Minibinder design against a structural protein

The target is a structural protein, possibly a single domain of it.

Target sequence: MRTIPIAAVPNQNLTATIGTNRWTITLKVAVTSMIADVLLNDQPIVLGQRIAVGTPIIPYDYLSLDGNFILLVDGEDLPDWQKFGVSQQLVYVTPDELP

Starting binder: LKFVLKKLKKIIKLLKKGKYKKARKVAQKTAKRLKKLLKKDPGSKIIIKMYLAFHFAKAPIRGIDQGEDPESVIEEVEKFYDYFYDYIYYDN

Every structure here is computed, and every statement about binding is inferred from those models rather than measured.

The first variant combines Y51R, F56I and R62K in the binder's third helix. Y51 rests on target M1 and L72, F56 covers target G54, P56, I70, L98 and P99, and R62 hydrogen-bonds to the target's E76 backbone. Predicted binding is reduced. K62 keeps that bond, but R51 only grazes its partners and I56 reaches just P99, so lost nonpolar contact is a plausible cause.

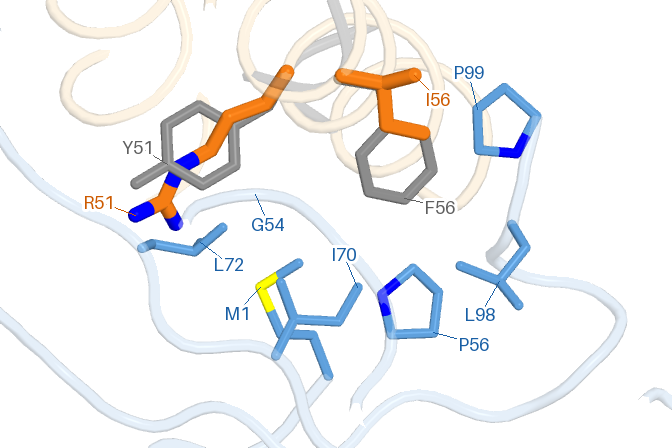
F56I and Y51R near target M1, P56, L72 and P99, with old side chains gray, new ones orange and target residues blue. Here and below, any dashes link polar atoms that lie close in one sampled model; the text counts only contacts that most of the models share.

L52F replaces a third-helix leucine that sits against target L72, L98 and P99. The change is computed to be strongly unfavorable. No reliable bound arrangement emerges, perhaps because the rigid ring is too bulky for this site.

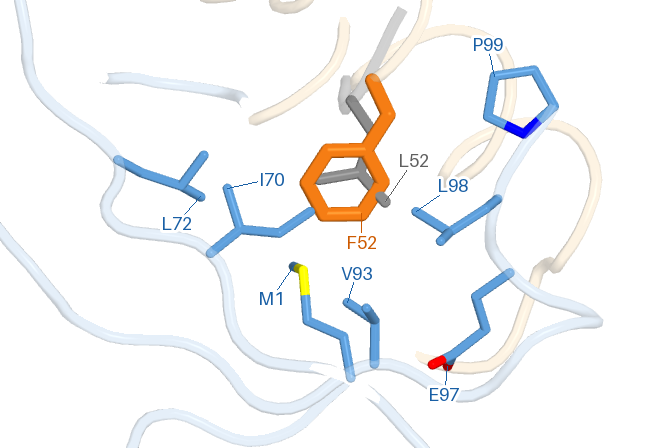
L52F among target L72, L98 and P99.

K49R and A53D alter the same helix. K49 hydrogen-bonds to the backbone of target D96 and L98, and both old residues touch target P99. The pair is predicted to weaken binding greatly, and the complex cannot be modelled with confidence. A carboxylate against proline could be costly, though neither replacement is tested alone.

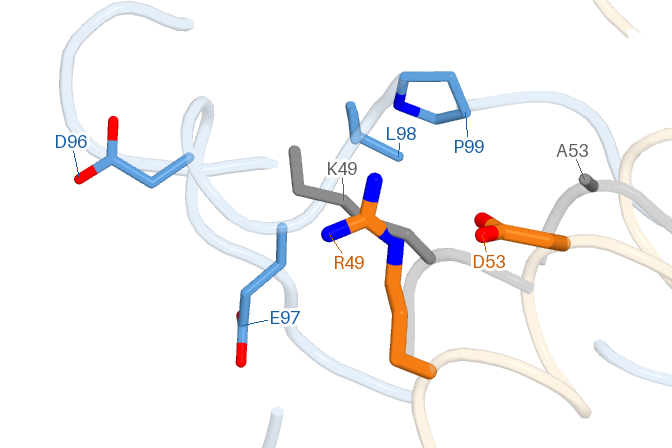
K49R and A53D beside target D96, L98 and P99.

L38I changes a second-helix residue that brushes target M1, and F80Y a fourth-helix ring lying on target P99. Predicted binding is improved, and this variant becomes the current lead. Both positions keep much the same contacts. Nearby, binder A59 gains target V53, L52 trades target L72 for I70, and K49 swaps its backbone bonds for contact with target L98. These shifts do not clearly explain the gain.

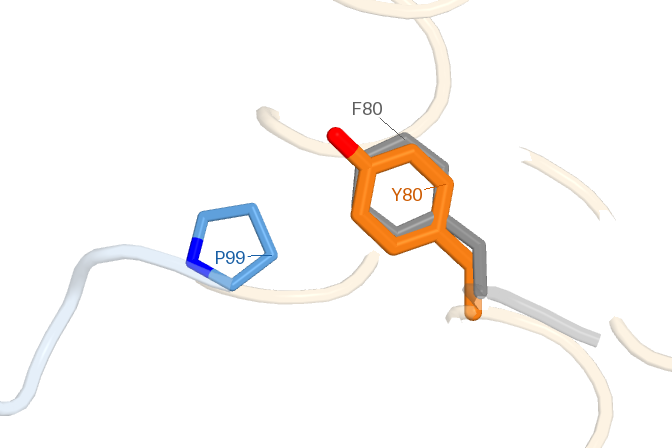
F80Y next to target P99.

R24K and R62K shorten two basic side chains of the current lead. R24, in the second helix, forms a salt bridge with target E76, while R62 bonds to the backbone of target E76 and D77. This variant is expected to be a much weaker binder. The salt bridge and the E76 bond survive, while the D77 bond, Y51's contact with target M1 and A59's with target V53 disappear. Such modest changes leave the size of the drop unexplained.

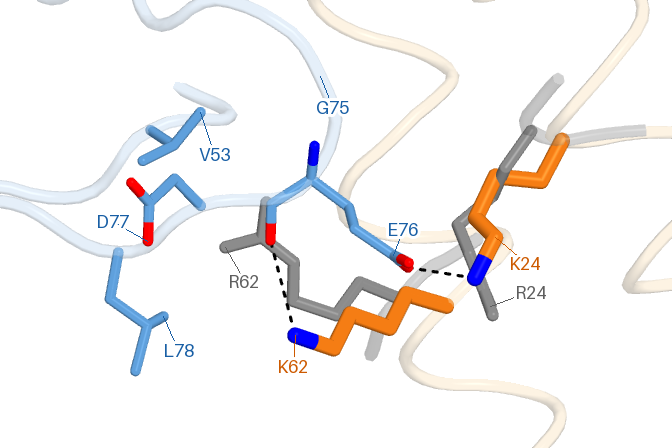
R62K and R24K around target E76 and D77.

Next come K58L and Y80M. K58, in the third helix, hydrogen-bonds to the backbone of target V73, and Y80 leans on target P99. Predicted binding is sharply reduced. L58 merely skims target G75, and M80 makes no lasting contact. Leucine cannot donate a side-chain hydrogen bond and methionine lacks a flat ring to set against proline, so either could contribute.

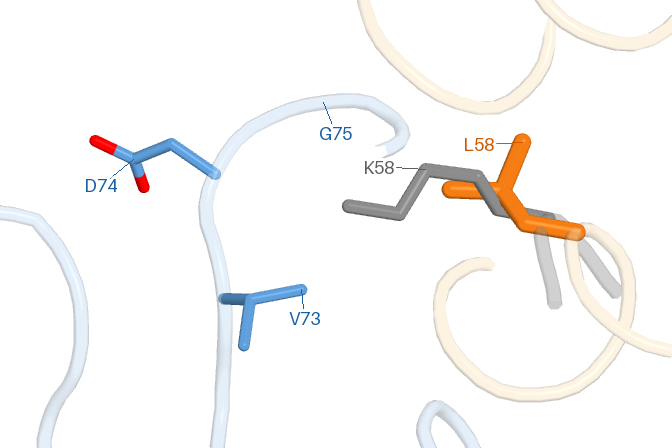
K58L near target V73, D74 and G75.

F56M and R62M replace the ring spanning target G54, P56, I70, L98 and P99 and the arginine bonded to the target's E76 and D77 backbone. Predicted binding is essentially unchanged, and the current lead stays. M56 touches target P56 and P99, M62 lies against target E76, and L52 exchanges target I70 for L72 and V93. The ring and the arginine's bonds appear dispensable, at least in combination.

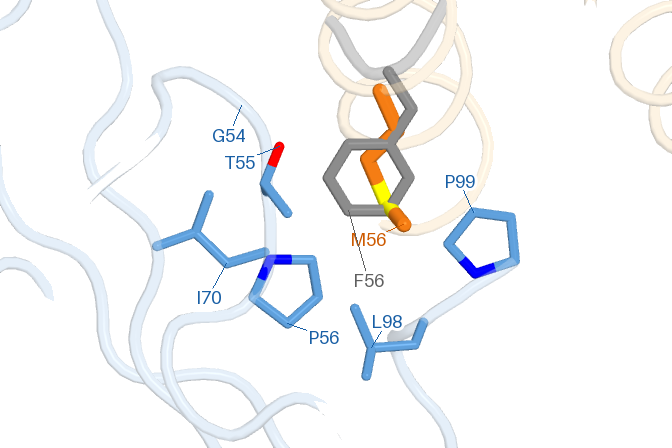
F56M facing target P56, I70 and P99.

L52M lengthens the leucine that, in the current lead, meets target I70, L98 and P99. The replacement is computed to be unfavorable. M52 gains target M1 and L72 but loses L98, and A59 leaves target V53. Methionine may fit this arrangement less snugly despite its wider reach.

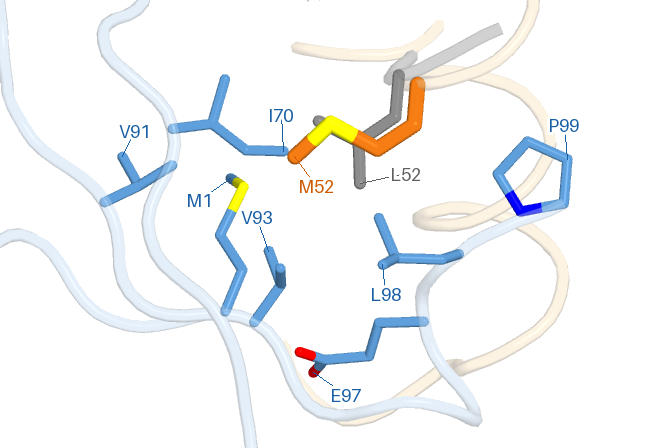
L52M among target M1, I70, L98 and P99.

H55L, K58L and A59I all fall in the third helix. H55 touches target L72, K58 bonds to the target's V73 backbone, and A59 nestles against target V53 and G54. Together they are predicted to weaken binding. L55 and I59 make only glancing contact and L58 has no stable partner, although polar contacts form elsewhere. Added hydrophobicity apparently cannot substitute for fit along this stretch.

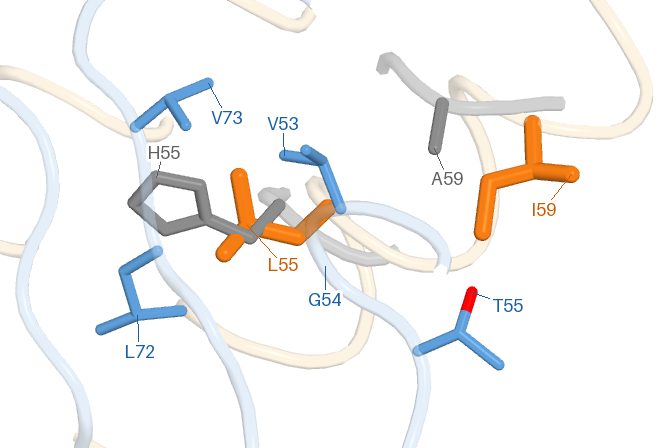
A59I and H55L near target V53, G54 and L72.

I47L, at a third-helix position with no regular target partner, is paired with F56M, which replaces the ring over target G54, P56, I70, L98 and P99. Predicted binding stays about level, and neither is kept. L47 remains off the interface, while M56 again touches target P56 and P99, which may be enough at this position.

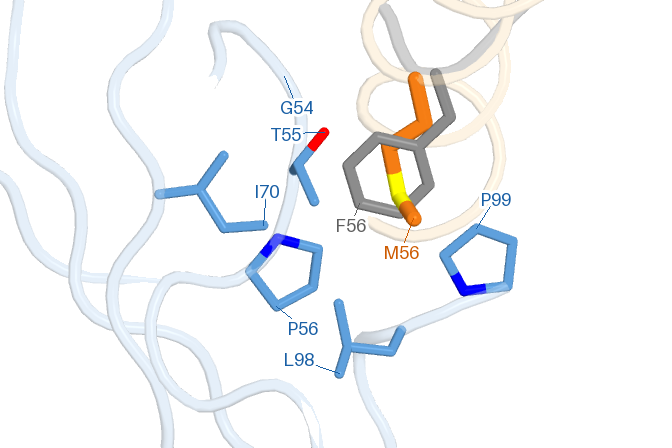
F56M beside target G54, P56, L98 and P99.

Another variant joins Q28D, F56M and P60K. Q28, in the second helix, lightly touches target G75, F56 covers the patch around target P56 and P99, and P60, in the third helix, has no consistent target contact. Predicted binding is greatly improved, and all three enter the current lead. D28 hydrogen-bonds to the target's G75 backbone, M56 holds both prolines, and binder K32 gains target D74. K60 stays off the target, but removing a proline may steady the helix. The individual contributions cannot be separated.

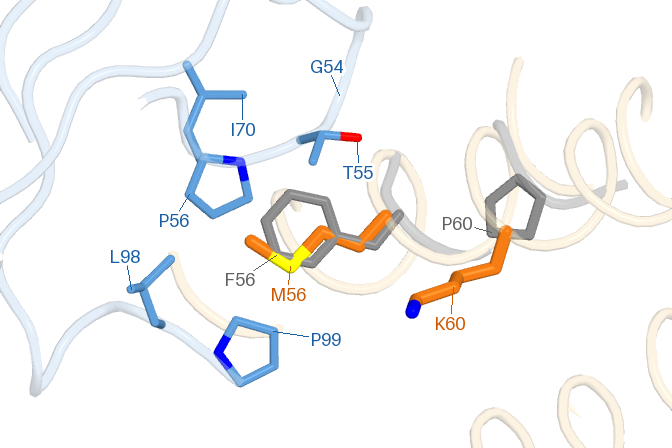
F56M and P60K with target G54, P56 and P99.

K45E reverses the charge of a third-helix lysine that forms a salt bridge with target D96. Predicted binding shows no real change, so the current lead keeps K45. E45 touches target D96 and E97 despite the like charges, suggesting that the bridge contributes little, perhaps because water screens it.

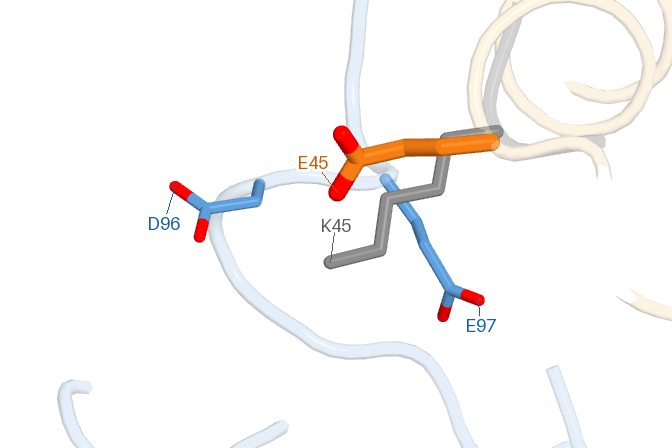
K45E beside target D96 and E97.

L52M is tried on the current lead, where the leucine now contacts target L72, V93 and P99. The result is computed to be roughly neutral, and L52 stays. M52 settles against target I70, L72 and L98. Tolerance for methionine seems to depend on the surrounding residues, but it brings no advantage in either setting.

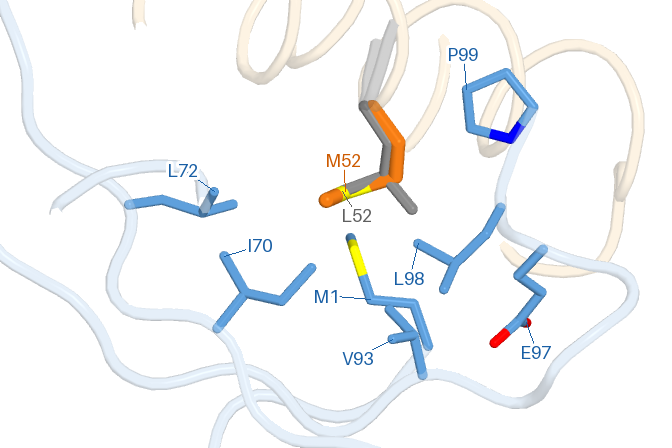
L52M among target I70, L72, V93 and L98.

A59L and R62Y replace an alanine against target G54 and an arginine that holds target E76 by a salt bridge and a backbone bond. A far weaker binder is expected. L59 shifts to target V53, Y62 finds no lasting partner, and D28 and K32 lose target G75 and D74. The added bulk may push the binder off this loop.

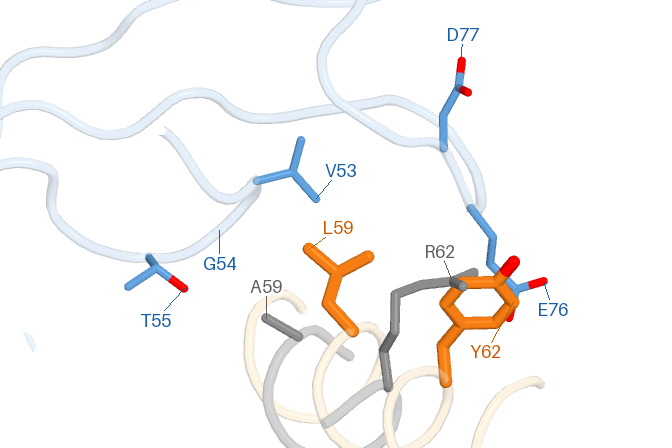
A59L and R62Y near target V53, G54 and E76.

L52R puts a charge in place of the leucine touching target L72, V93 and P99. This is predicted to weaken binding severely. The model gives no trustworthy placement of the binder, probably because a long, charged side chain is costly to bury among nonpolar ones.

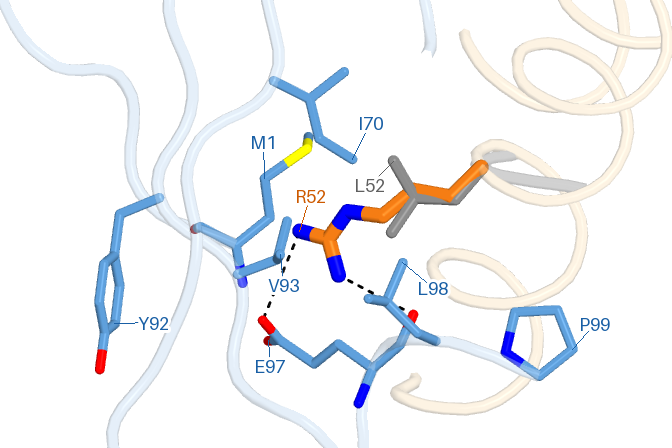
L52R among target I70, V93, L98 and P99.

M56N swaps the methionine lying on target P56 and P99 for a short amide. Predicted binding is reduced. N56 hydrogen-bonds to the target's G54 backbone but leaves both prolines, and the new bond evidently does not repay the lost nonpolar contact.

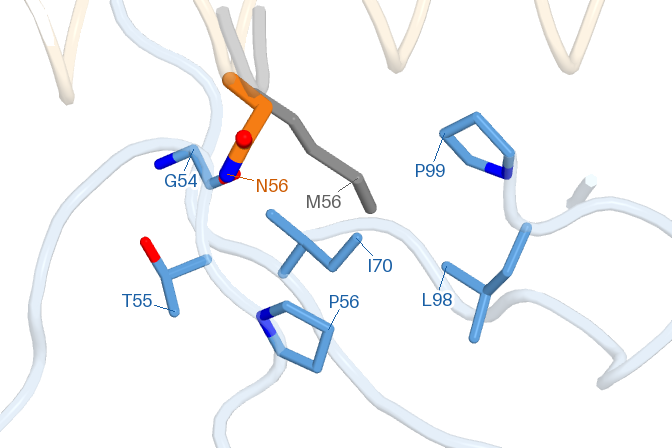
M56N near target G54, P56 and P99.

R24H, K45N and Y80I replace the salt-bridge partners of target E76 and D96 and the ring on target P99. The combination is computed to be unfavorable. H24 touches E76 without a bridge, N45 bonds to the D96 backbone, and I80 loses the target. Since position 45 tolerates charge reversal, the other two replacements are likelier causes.

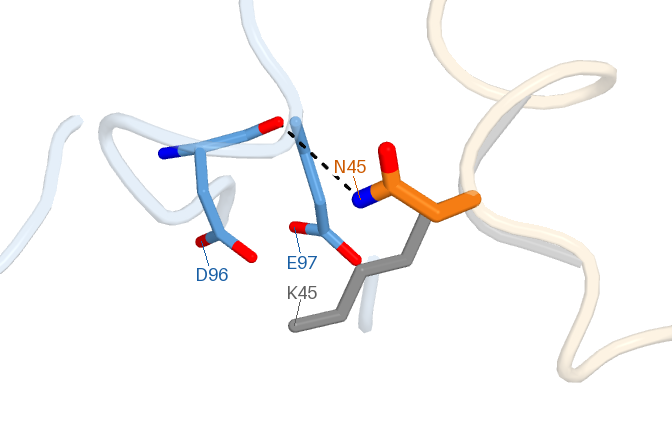
K45N next to target D96 and E97.

R62M, on its own, replaces the arginine tied to target E76 by a salt bridge and a backbone bond. It is predicted to strengthen binding and joins the current lead. M62 lies against target V53 and E76, and K58 gains contact with target G75. A flexible nonpolar chain may suit the spot beside V53 better than a charge.

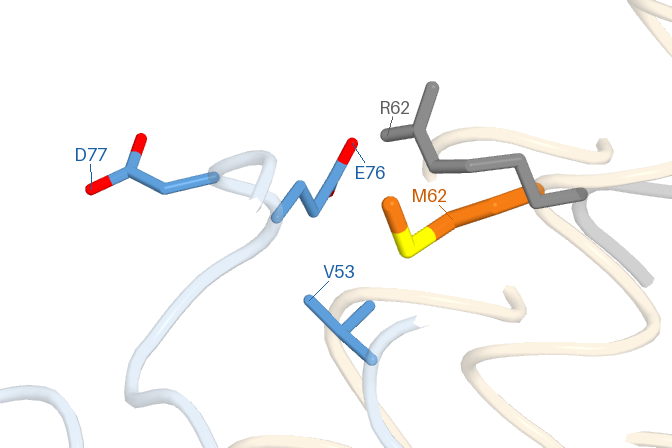
R62M near target V53, E76 and D77.

That variant is the best overall. It carries Q28D, L38I, F56M, P60K, R62M and F80Y, has a confidently modelled interface, and is expected to bind much more strongly than the starting design.

Final binder: LKFVLKKLKKIIKLLKKGKYKKARKVADKTAKRLKKLIKKDPGSKIIIKMYLAFHMAKAKIMGIDQGEDPESVIEEVEKYYDYFYDYIYYDN

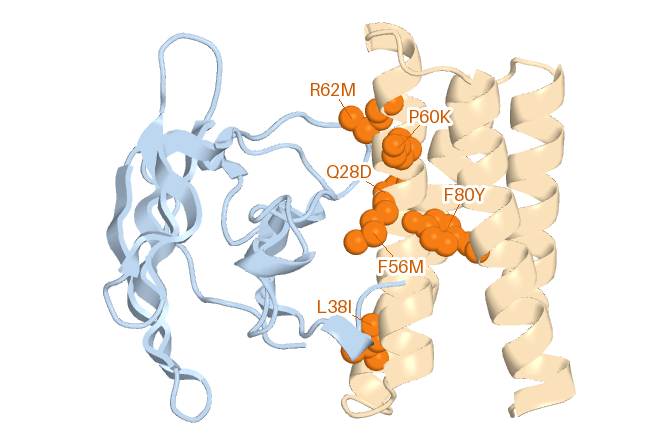
The final complex, with the target pale blue, the binder pale orange and side chains that differ from the start as orange spheres.

Against this target, the predictions favor a third helix that lays well-fitted nonpolar side chains over target M1, P56, L72, V93, L98 and P99. Leucine suits binder position 52, where methionine is at best neutral and phenylalanine and arginine should be avoided. Position 56 favors methionine or phenylalanine over asparagine, and position 62 favors methionine beside target V53. Evidence from combined replacements also supports keeping Y51 and H55 against target L72, small residues at 53 and 59, and an aromatic ring at 80 against target P99.

Along target V73 to E76, the favored design makes polar contacts: K58 and D28 bond to the backbone, and R24 pairs with E76, though none is tested alone. Lysine rather than proline at 60 accompanies the largest predicted gain, while the charge at 45 seems to matter little. The main things to avoid are charge in the nonpolar core and extra bulk where the helix runs close to the target.